Designing a nanobody against an archaeal VapC ribonuclease

Target, ribonuclease VapC from Archaea: MTVIDTNVLVYAVLRDSEFNEGARRLLASLERWVVPSIVLYELYWFFREEGYGGEEINAVISSILRSPRTKVVGDGGKYTKRALELTKNPKRFNDMVILATAQDFGRLATYDKKLRRDAERLGIDLLP

Starting nanobody, numbered sequentially along the chain: QVQLVESGGGLVQAGGSLRLSCAVSGRTDSIDFVGWFRQAPGKEREFVAGIVWLLETTYVADSAKGRFTISRDNAKNSVYLQMDSLKPEDTALYYCAAAENFRVLGRPRTSAYDYWGQGTQVTVSS

Folding the sequences together gives this model.
């Protein structure tokens, strides 16, 4: 199963992004999406910064939570602990939580070049 | 351009079942949400059920909850409305509609939909 980074979901929403069609095709090709809770938090703030109202953001996030295609994964402290061990730059802590989650699932979807390099070093398969 | 073609309507006795299909063609990669609406004679179109295209999250109107199920085949660009325990009050012209904007989630008004099918008649006799 594939852990989905926040930017994949963001690009799938942003129709004018050069990555929009690629992100939508990638998501469509996967039977299930592993979504860490931290990704949902980041997506919430992204929509807020884009000027969405609270009801609109609630509807989108609730739709993801209810989707039969998503497996939402809570932290339970395990991924936080692993992320603390992985983190060298505190600004990248959220990325390290996503990376720690991907260690359990073996595959990560992301467009972030730094996170892709981290995943390669840990032997995590990448998408695209 | 997106085209929507409904099928599967007909005459059925109360308590029976029908399955409606909506074939979606054209630029389907632009679709965020597909909904079923119905219109009885002299009434406004009303939302029945809808599905988020990529997420496959479903919404069903209160009048249809527990009786109607909406689904999408991943391999096909088709959306299905399974209608069980049909009542005479379900008699209407059923329309498939598609929106290119996910902001219709939870509040699907007819004005927010970009594409409409021609409709398929469902008649439920007692």
């Amino acid at each position: 199963m594939t852990v989905i980074d926040t930017n994949v979901l963001v690009y799938a929403v942003l129709r004018d992004s050069e990555f929009n069609e690629g992100a939508r095709r990638l998501l469509a090709s996967l039977e299930r999406w592993v979504v860490p809770s931290i990704v949902l938090y980041e997506l919430y703030w992204f929509f807020r910064e884009e000027g969405y109202g609270g009801e609109e953001i609630n509807a989108v996030i609730s739709s993801i939570l209810r989707s039969p295609r998503t497996k939402v994964v809570g932290d339970g402290g395990k991924y936080t602990k692993r992320a603390l061990e992985l983190t060298k730059n505190p600004k990248r802590f959220n990325d390290m939580v996503i990376l720690a989650t991907a260690q359990d699932f073996g595959r990560l979807a992301t467009y972030d070049k730094k996170l892709r390099r981290d995943a390669e070093r840990l032997g995590i398969d990448l998408l695209p | 351009q997106v085209q929507l073609v409904e099928s599967g309507g007909g005459l059925v006795q109360a308590g029976g079942s029908l399955r409606l299909s909506c074939a979606v063609s054209g630029r389907t990669d632009s679709i965020d949400f597909v909904g079923w609406f119905r219109q009885a004679p002299g009434k406004e179109r009303e939302f029945v059920a809808g599905i988020v295209w990529l997420l496959e999250t479903t919404y069903v109107a209160d009048s249809a909850k527990g009786r109607f199920t909406i689904s999408r085949d991943n391999a096909k660009n088709s959306v299905y409305l399974q209608m069980d325990s049909l009542k005479p009050e379900d008699t209407a012209l059923y329309y498939c509609a598609a929106a290119e904007n996910f902001r219709v989630l939870g509040r699907p008004r007819t004005s927010a939909y970009d594409y409409w099918g021609q409709g398929t008649q469902v008649t439920v006799s007692s």

All structures and binding outcomes here were computed predictions, and none was measured in an experiment.

1. The first variant carried Glu100Leu in the nanobody's CDR3, where the glutamate had a backbone hydrogen bond to target Arg15. It was predicted to destabilize the complex severely compared with the starting design, which remained the parent. No reliable binding pose emerged. Losing a negative charge near an arginine may have mattered, but the backbone contact alone did not explain the result.

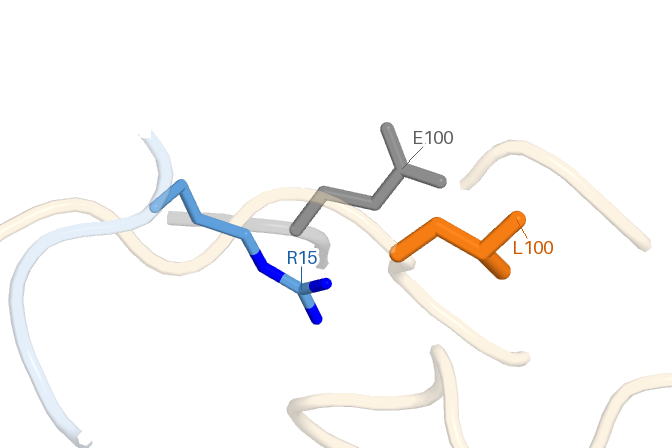
Glu100Leu beside target Arg15, with the old side chain in gray, the new one in orange and the target in blue. The close-ups each come from a single predicted structure, whose polar contacts are dashed; the text goes by what most predictions agree on, which may be fewer bonds.

2. Glu100Leu was next combined with Glu56Leu in CDR2, where binder Glu56 lay against target Pro68 and Arg69. The pair came out ahead in the prediction and became the parent. Leu56 kept both contacts, while Leu100 had no steady partner. Binder Arg103 and Leu105 gained backbone hydrogen bonds to target Tyr52 and Ser63, respectively, and binder Phe102 left target Val13. Only Glu56Leu separated this variant from the first, suggesting that leucine better suited the proline ring and the arginine's nonpolar stem.

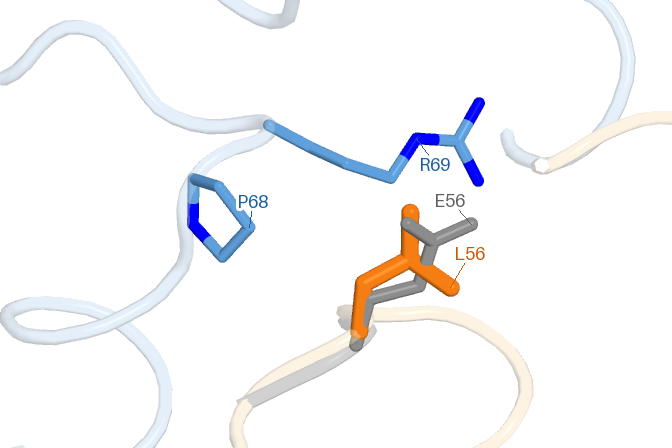
Glu56Leu with target Pro68 and Arg69.

3. Arg107Ile and Arg109Lys replaced two CDR3 arginines that had no lasting contact with the target. The modelled interface improved, and both substitutions were kept. Neither new residue engaged the target, and the two backbone bonds just gained disappeared, so the contacts did not account for the improvement.

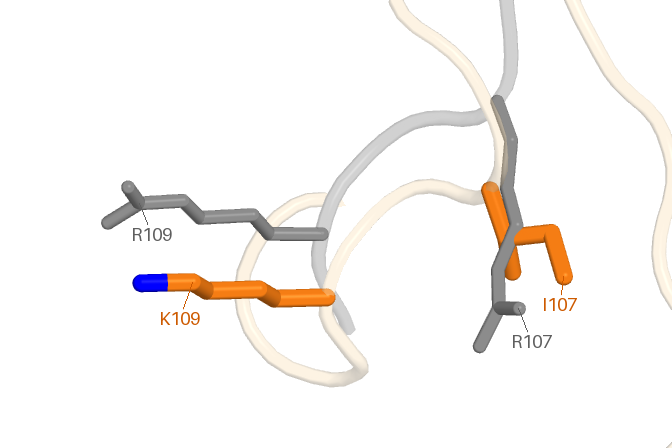
Arg107Ile and Arg109Lys, with no target residue close enough to draw.

4. Leu55Glu was paired with Leu100Tyr. In CDR2, Leu55 nestled among target Trp33, Ser63, Ile64 and Ser67, with a backbone hydrogen bond to the last, whereas Leu100 only grazed target Arg15. This variant was expected to be a much weaker binder and was dropped. It could not be placed with confidence. Burying a carboxylate against tryptophan and isoleucine was a plausible cause, though the tyrosine may have contributed.

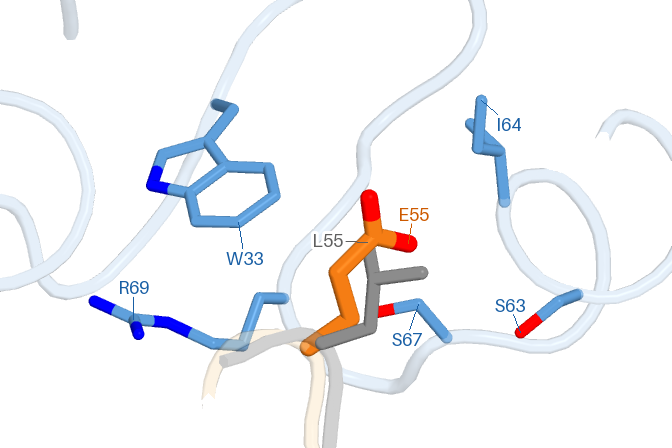
Leu55Glu on the parent's pose, with target Trp33, Ser63, Ile64 and Ser67.

5. Pro108Asn changed a CDR3 residue with no steady target partner. The modelled interaction got stronger, making this the parent. Asn108 made no lasting contact either, but binder Val104 now rested on target Ala59, and binder Leu105 on target Glu55 and Ala59. Binder Thr57 lost a hydrogen bond to target Ser63. Removing the proline's backbone constraint perhaps let the loop settle against the target helix.

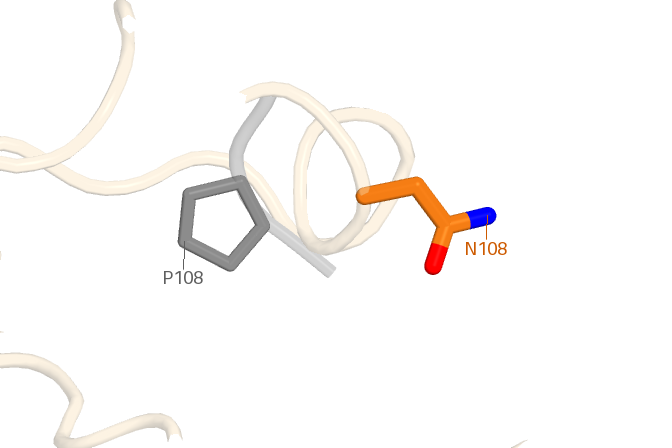
Pro108Asn on the new pose, with no target residue in drawing range.

6. Thr57Arg and Thr58Pro altered neighbors in CDR2. Thr57 touched target Ser63 and Arg66 and hydrogen bonded to the Ser63 backbone, while Thr58 had a backbone bond to Arg66. The variant fell far behind in the prediction and was discarded. No dependable pose was found. Arginine may have been too long, and proline, which lacks an amide hydrogen, may have disrupted backbone bonding.

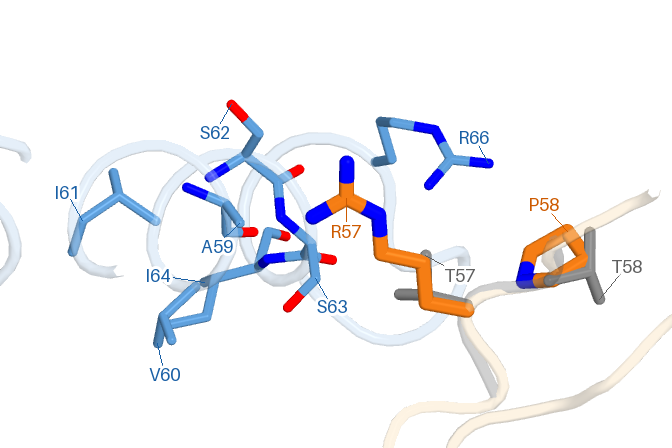
Thr57Arg and Thr58Pro on the parent's pose, with target Ala59 through Ile64 and Arg66.

7. Leu54Asn replaced a CDR2 leucine that lay against target Arg24, Ala28 and Trp33 and had a backbone hydrogen bond to target Arg69. The modelled interface deteriorated sharply, so the leucine stayed. The variant's placement was uncertain. Asparagine is similar in size but polar, which suggested that this patch needed nonpolar contact.

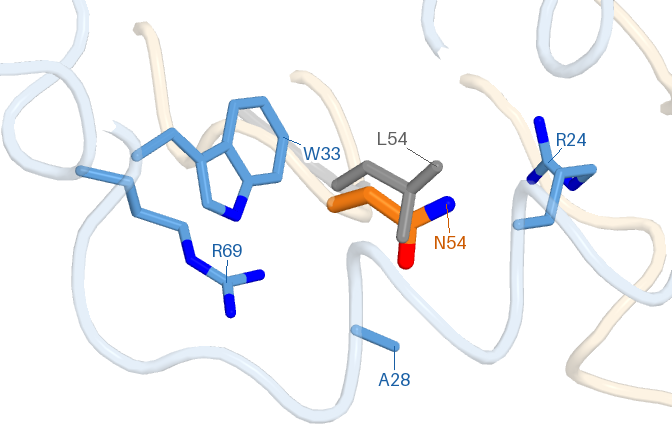
Leu54Asn on the parent's pose, with target Arg24, Ala28, Trp33 and Arg69.

8. Ala99Ile and Val104Gly came together in CDR3. Ala99 had no regular target contact, while Val104 touched target Ala59 and had a backbone hydrogen bond to target Glu56. The pair was predicted to stabilize the complex and was carried forward. Ile99 found no steady partner, and Gly104 only brushed target Ala59 and Val60. The contacts offered no explanation, though either substitution might have favored a better loop shape.

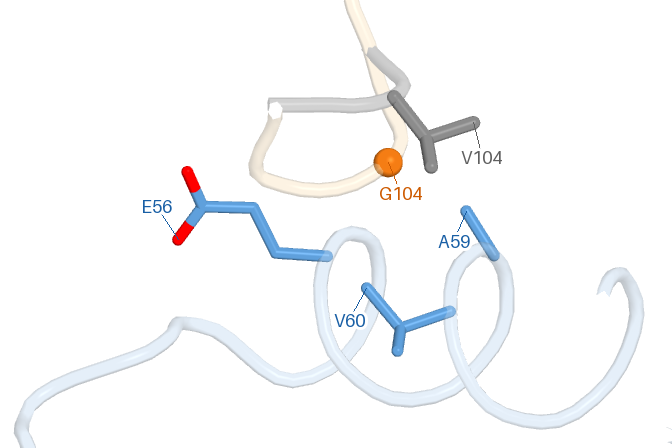
Val104Gly with target Glu56, Ala59 and Val60.

9. Asp29Ser in CDR1 accompanied Leu56Gly. Asp29 sat near the like charge of target Glu21 and had a backbone hydrogen bond to target Arg24, and Leu56 covered target Pro68 and Arg69. The modelled interaction got much weaker, and the parent was retained. No convincing pose remained. Any relief of charge repulsion was probably outweighed by losing the leucine side chain, although neither substitution was tested alone.

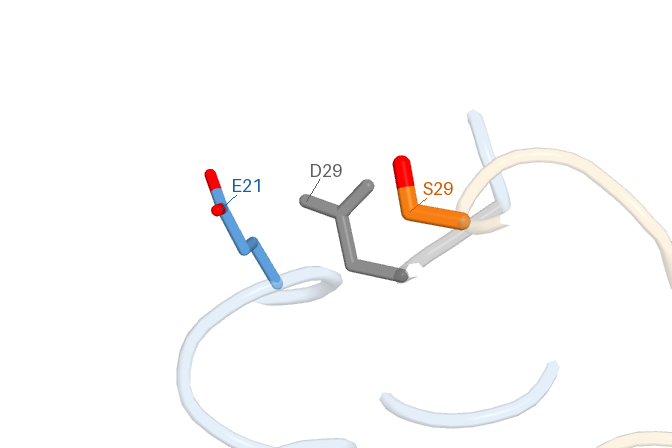
Asp29Ser with target Glu21.

10. Leu56Ile and Leu105Phe exchanged two leucines for other hydrophobic residues. The first lay on target Pro68 and Arg69, the second on target Glu55, Glu56 and Ala59. This variant came out far behind in the prediction and was set aside. With no trustworthy pose, the cause was unclear, but isoleucine's branching near the backbone or phenylalanine's bulk may have fitted poorly.

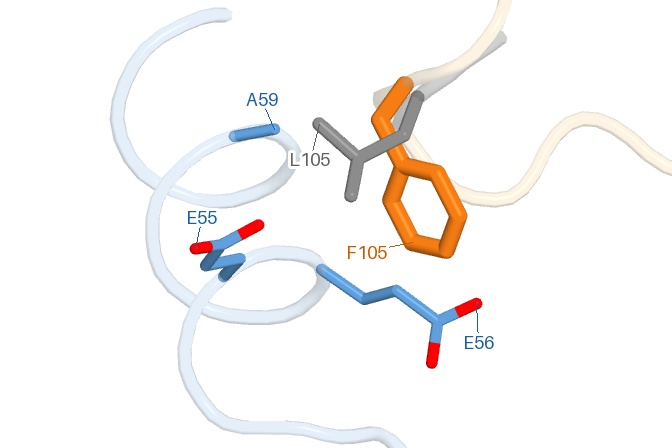
Leu105Phe on the parent's pose, with target Glu55, Glu56 and Ala59.

11. Asp32Gly was combined with Gly104Pro. Asp32 in CDR1 formed salt bridges with target Arg15 and Arg24, while Gly104 skimmed target Ala59 and Val60. The pair was predicted to destabilize the complex greatly and was not kept. Pro104 now packed against those two residues, and binder Phe102 reached target Val60. However, both salt bridges vanished, as did the backbone bonds from binder Ser30 and Leu100 to target Arg15 and the packing of binder Arg103 against target Glu56. The added nonpolar contact apparently could not replace that polar network.

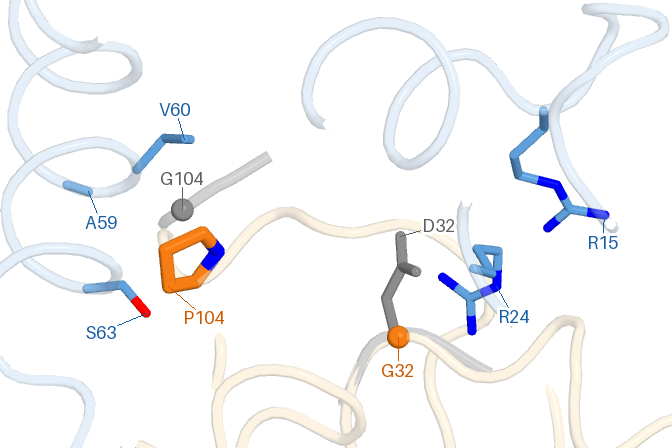
Asp32Gly and Gly104Pro with target Arg15, Arg24, Ala59 and Val60.

12. Ser30Asn changed a CDR1 residue with a backbone hydrogen bond to target Arg15. Predicted binding was essentially unchanged, and the parent kept its serine. Asn30 made the same bond, presumably because it depended little on the side chain.

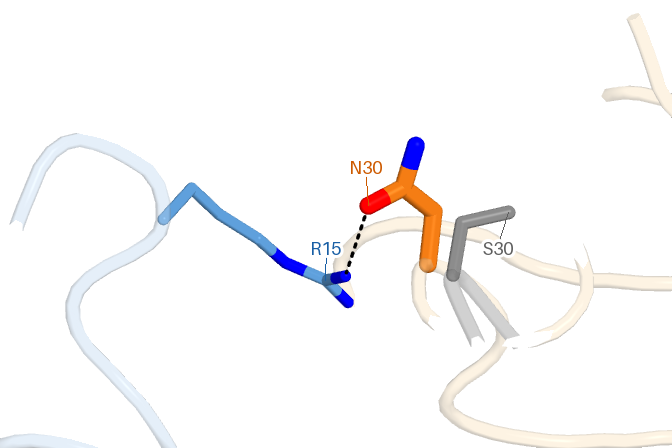
Ser30Asn with target Arg15.

13. Gly104Val and Ile107Arg restored two starting residues. Gly104 had lightly touched target Ala59 and Val60, and Ile107 had no steady partner. The variant was expected to be a weaker binder, so neither reversal was adopted. Val104 packed against both target residues and regained its backbone bond to target Glu56, but binder Arg103 lost its salt bridge to that glutamate. That loss may have explained the decline, whichever substitution caused it.

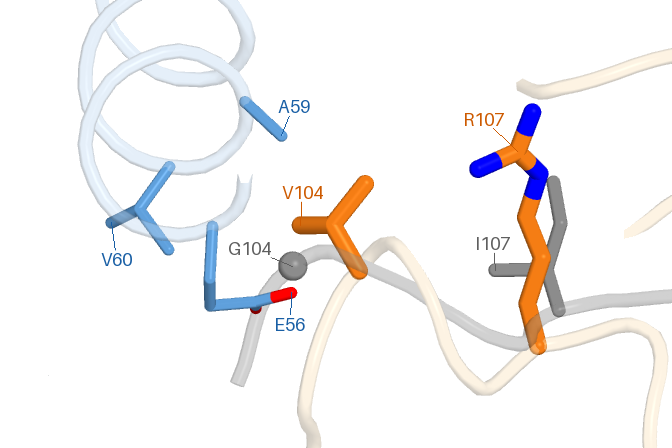
Gly104Val and Ile107Arg with target Glu56, Ala59 and Val60.

14. Thr57Tyr replaced the threonine that hydrogen bonded to the backbone of target Ser63 and Ser67 and rested against target Ser63 and Arg66. The modelled interface deteriorated badly, and Thr57 was retained. The variant had no well-defined pose. Tyrosine holds its hydroxyl much farther out, so, like the earlier arginine, it was probably too large for a site so near the target backbone.

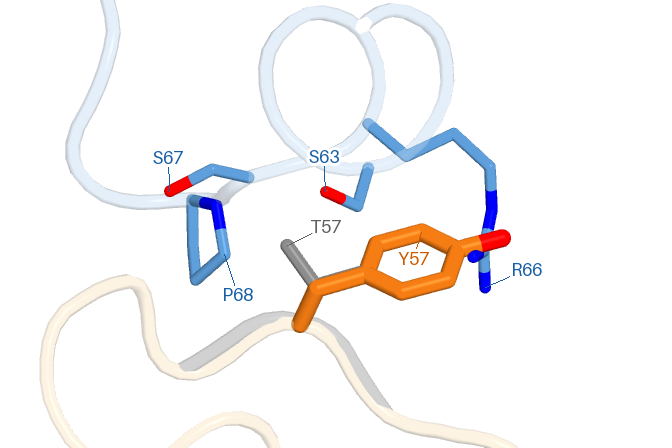
Thr57Tyr on the parent's pose, with target Ser63, Arg66, Ser67 and Pro68.

15. Tyr59Arg was paired with Leu105Ile. Tyr59 in CDR2 made glancing contact with target Ala59, Ser63 and Arg66, while Leu105 lay on target Glu55, Glu56 and Ala59. The modelled interaction got far weaker, leaving the parent in place. No pose could be trusted. The new arginine might have repelled target Arg66, or position 105 might have needed leucine's shape, which would also fit variant 10.

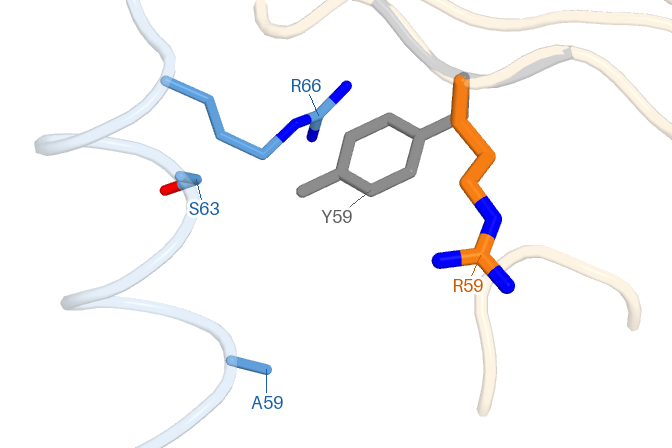
Tyr59Arg on the parent's pose, with target Ala59, Ser63 and Arg66.

16. Arg103Ser shortened a CDR3 residue that lay along target Tyr52 and Glu56 and formed a salt bridge with the latter. It came out behind in the prediction and was not carried forward. Ser103 only just reached target Glu56 and Val60, so the likely cost was losing both the charge pairing and the long side chain's packing.

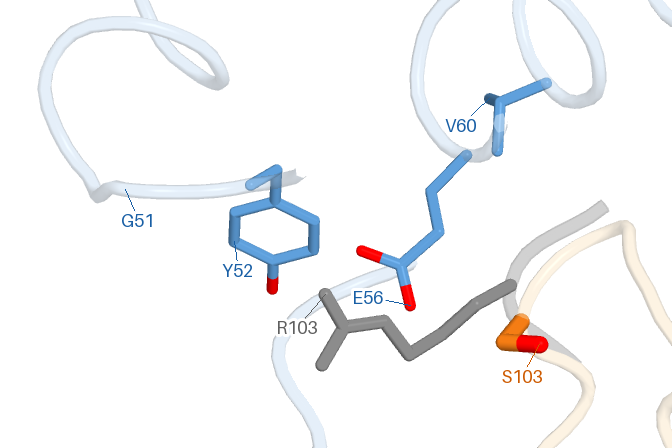
Arg103Ser with target Gly51, Tyr52, Glu56 and Val60.

17. Leu55Arg came with Asn101Asp. Leu55 occupied the patch around target Trp33 and Ile64, and Asn101 in CDR3 hydrogen bonded to target Arg15. The variant was expected to be a far weaker binder and was rejected. The nanobody took a different pose, with Arg55 grazing target Arg66 and Asp101 lying on target Trp33 and forming a salt bridge with target Arg69. As in variant 4, a charge at position 55 plausibly disrupted hydrophobic packing, though its effect was not isolated.

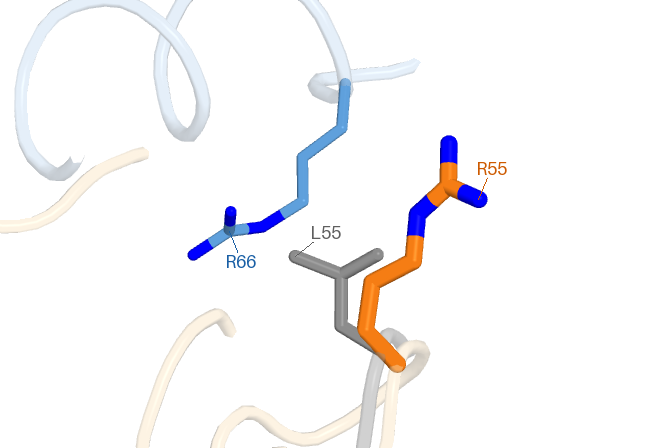
Leu55Arg on the new pose, with target Arg66.

18. Arg103Val put a short, branched side chain in place of the arginine that contacted target Tyr52 and Glu56. It was predicted to destabilize the complex heavily, and Arg103 stayed. No reliable pose was obtained. Like serine, valine could not supply the salt bridge, and its branching may also have strained the loop.

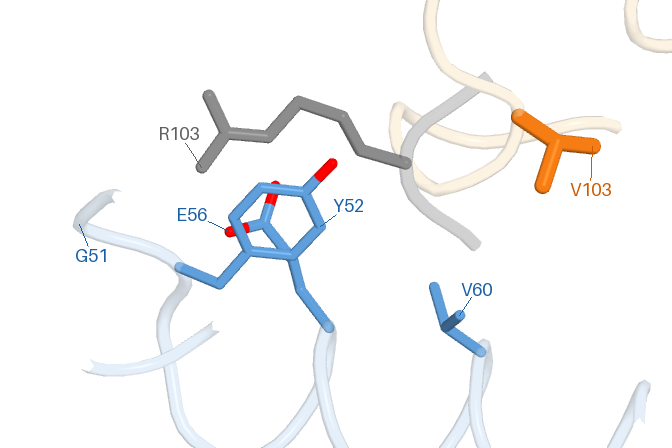
Arg103Val on the parent's pose, with target Gly51, Tyr52, Glu56 and Val60.

The best design was variant 8, which came out far ahead of the starting nanobody in the prediction and had a confidently modelled interface. It carried Glu56Leu, Ala99Ile, Glu100Leu, Val104Gly, Arg107Ile, Pro108Asn and Arg109Lys.

Final sequence: QVQLVESGGGLVQAGGSLRLSCAVSGRTDSIDFVGWFRQAPGKEREFVAGIVWLLLTTYVADSAKGRFTISRDNAKNSVYLQMDSLKPEDTALYYCAAILNFRGLGINKTSAYDYWGQGTQVTVSS

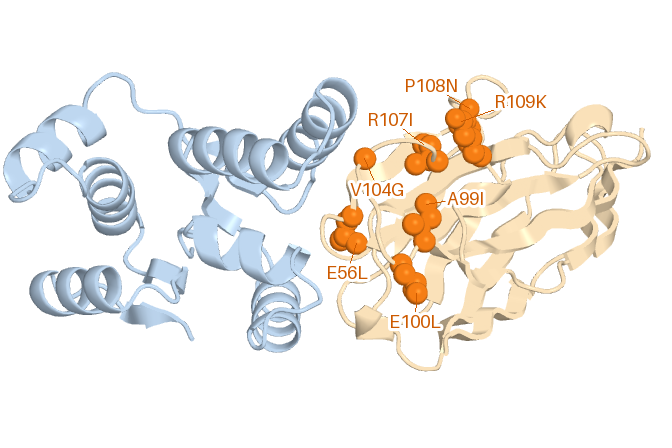
The final complex, with the target in pale blue, the binder in pale orange and side chains that differ from the start as orange spheres.

Against this target, the predictions favored a hydrophobic CDR2: Leu54 on target Arg24 and Ala28, Leu55 on target Trp33 and Ile64, and Leu56 on target Pro68 and Arg69, followed by a small Thr57 bonding to the target backbone. They also favored complementary charges, with binder Asp32 meeting target Arg15 and Arg24, and binder Arg103 meeting target Glu56. Binder Asn101 supplied a polar partner for target Arg15, and binder Leu105 a nonpolar one for the target helix at Ala59. Several gains came from CDR3 positions with little direct contact, possibly through loop shape. The clearest things to avoid were a polar residue at binder position 54, a bulky one at 57 and a short, uncharged one at 103. Charging position 55, removing the side chain at 32 or 56, and reshaping 105 also looked unfavorable, though each was tried only alongside another substitution.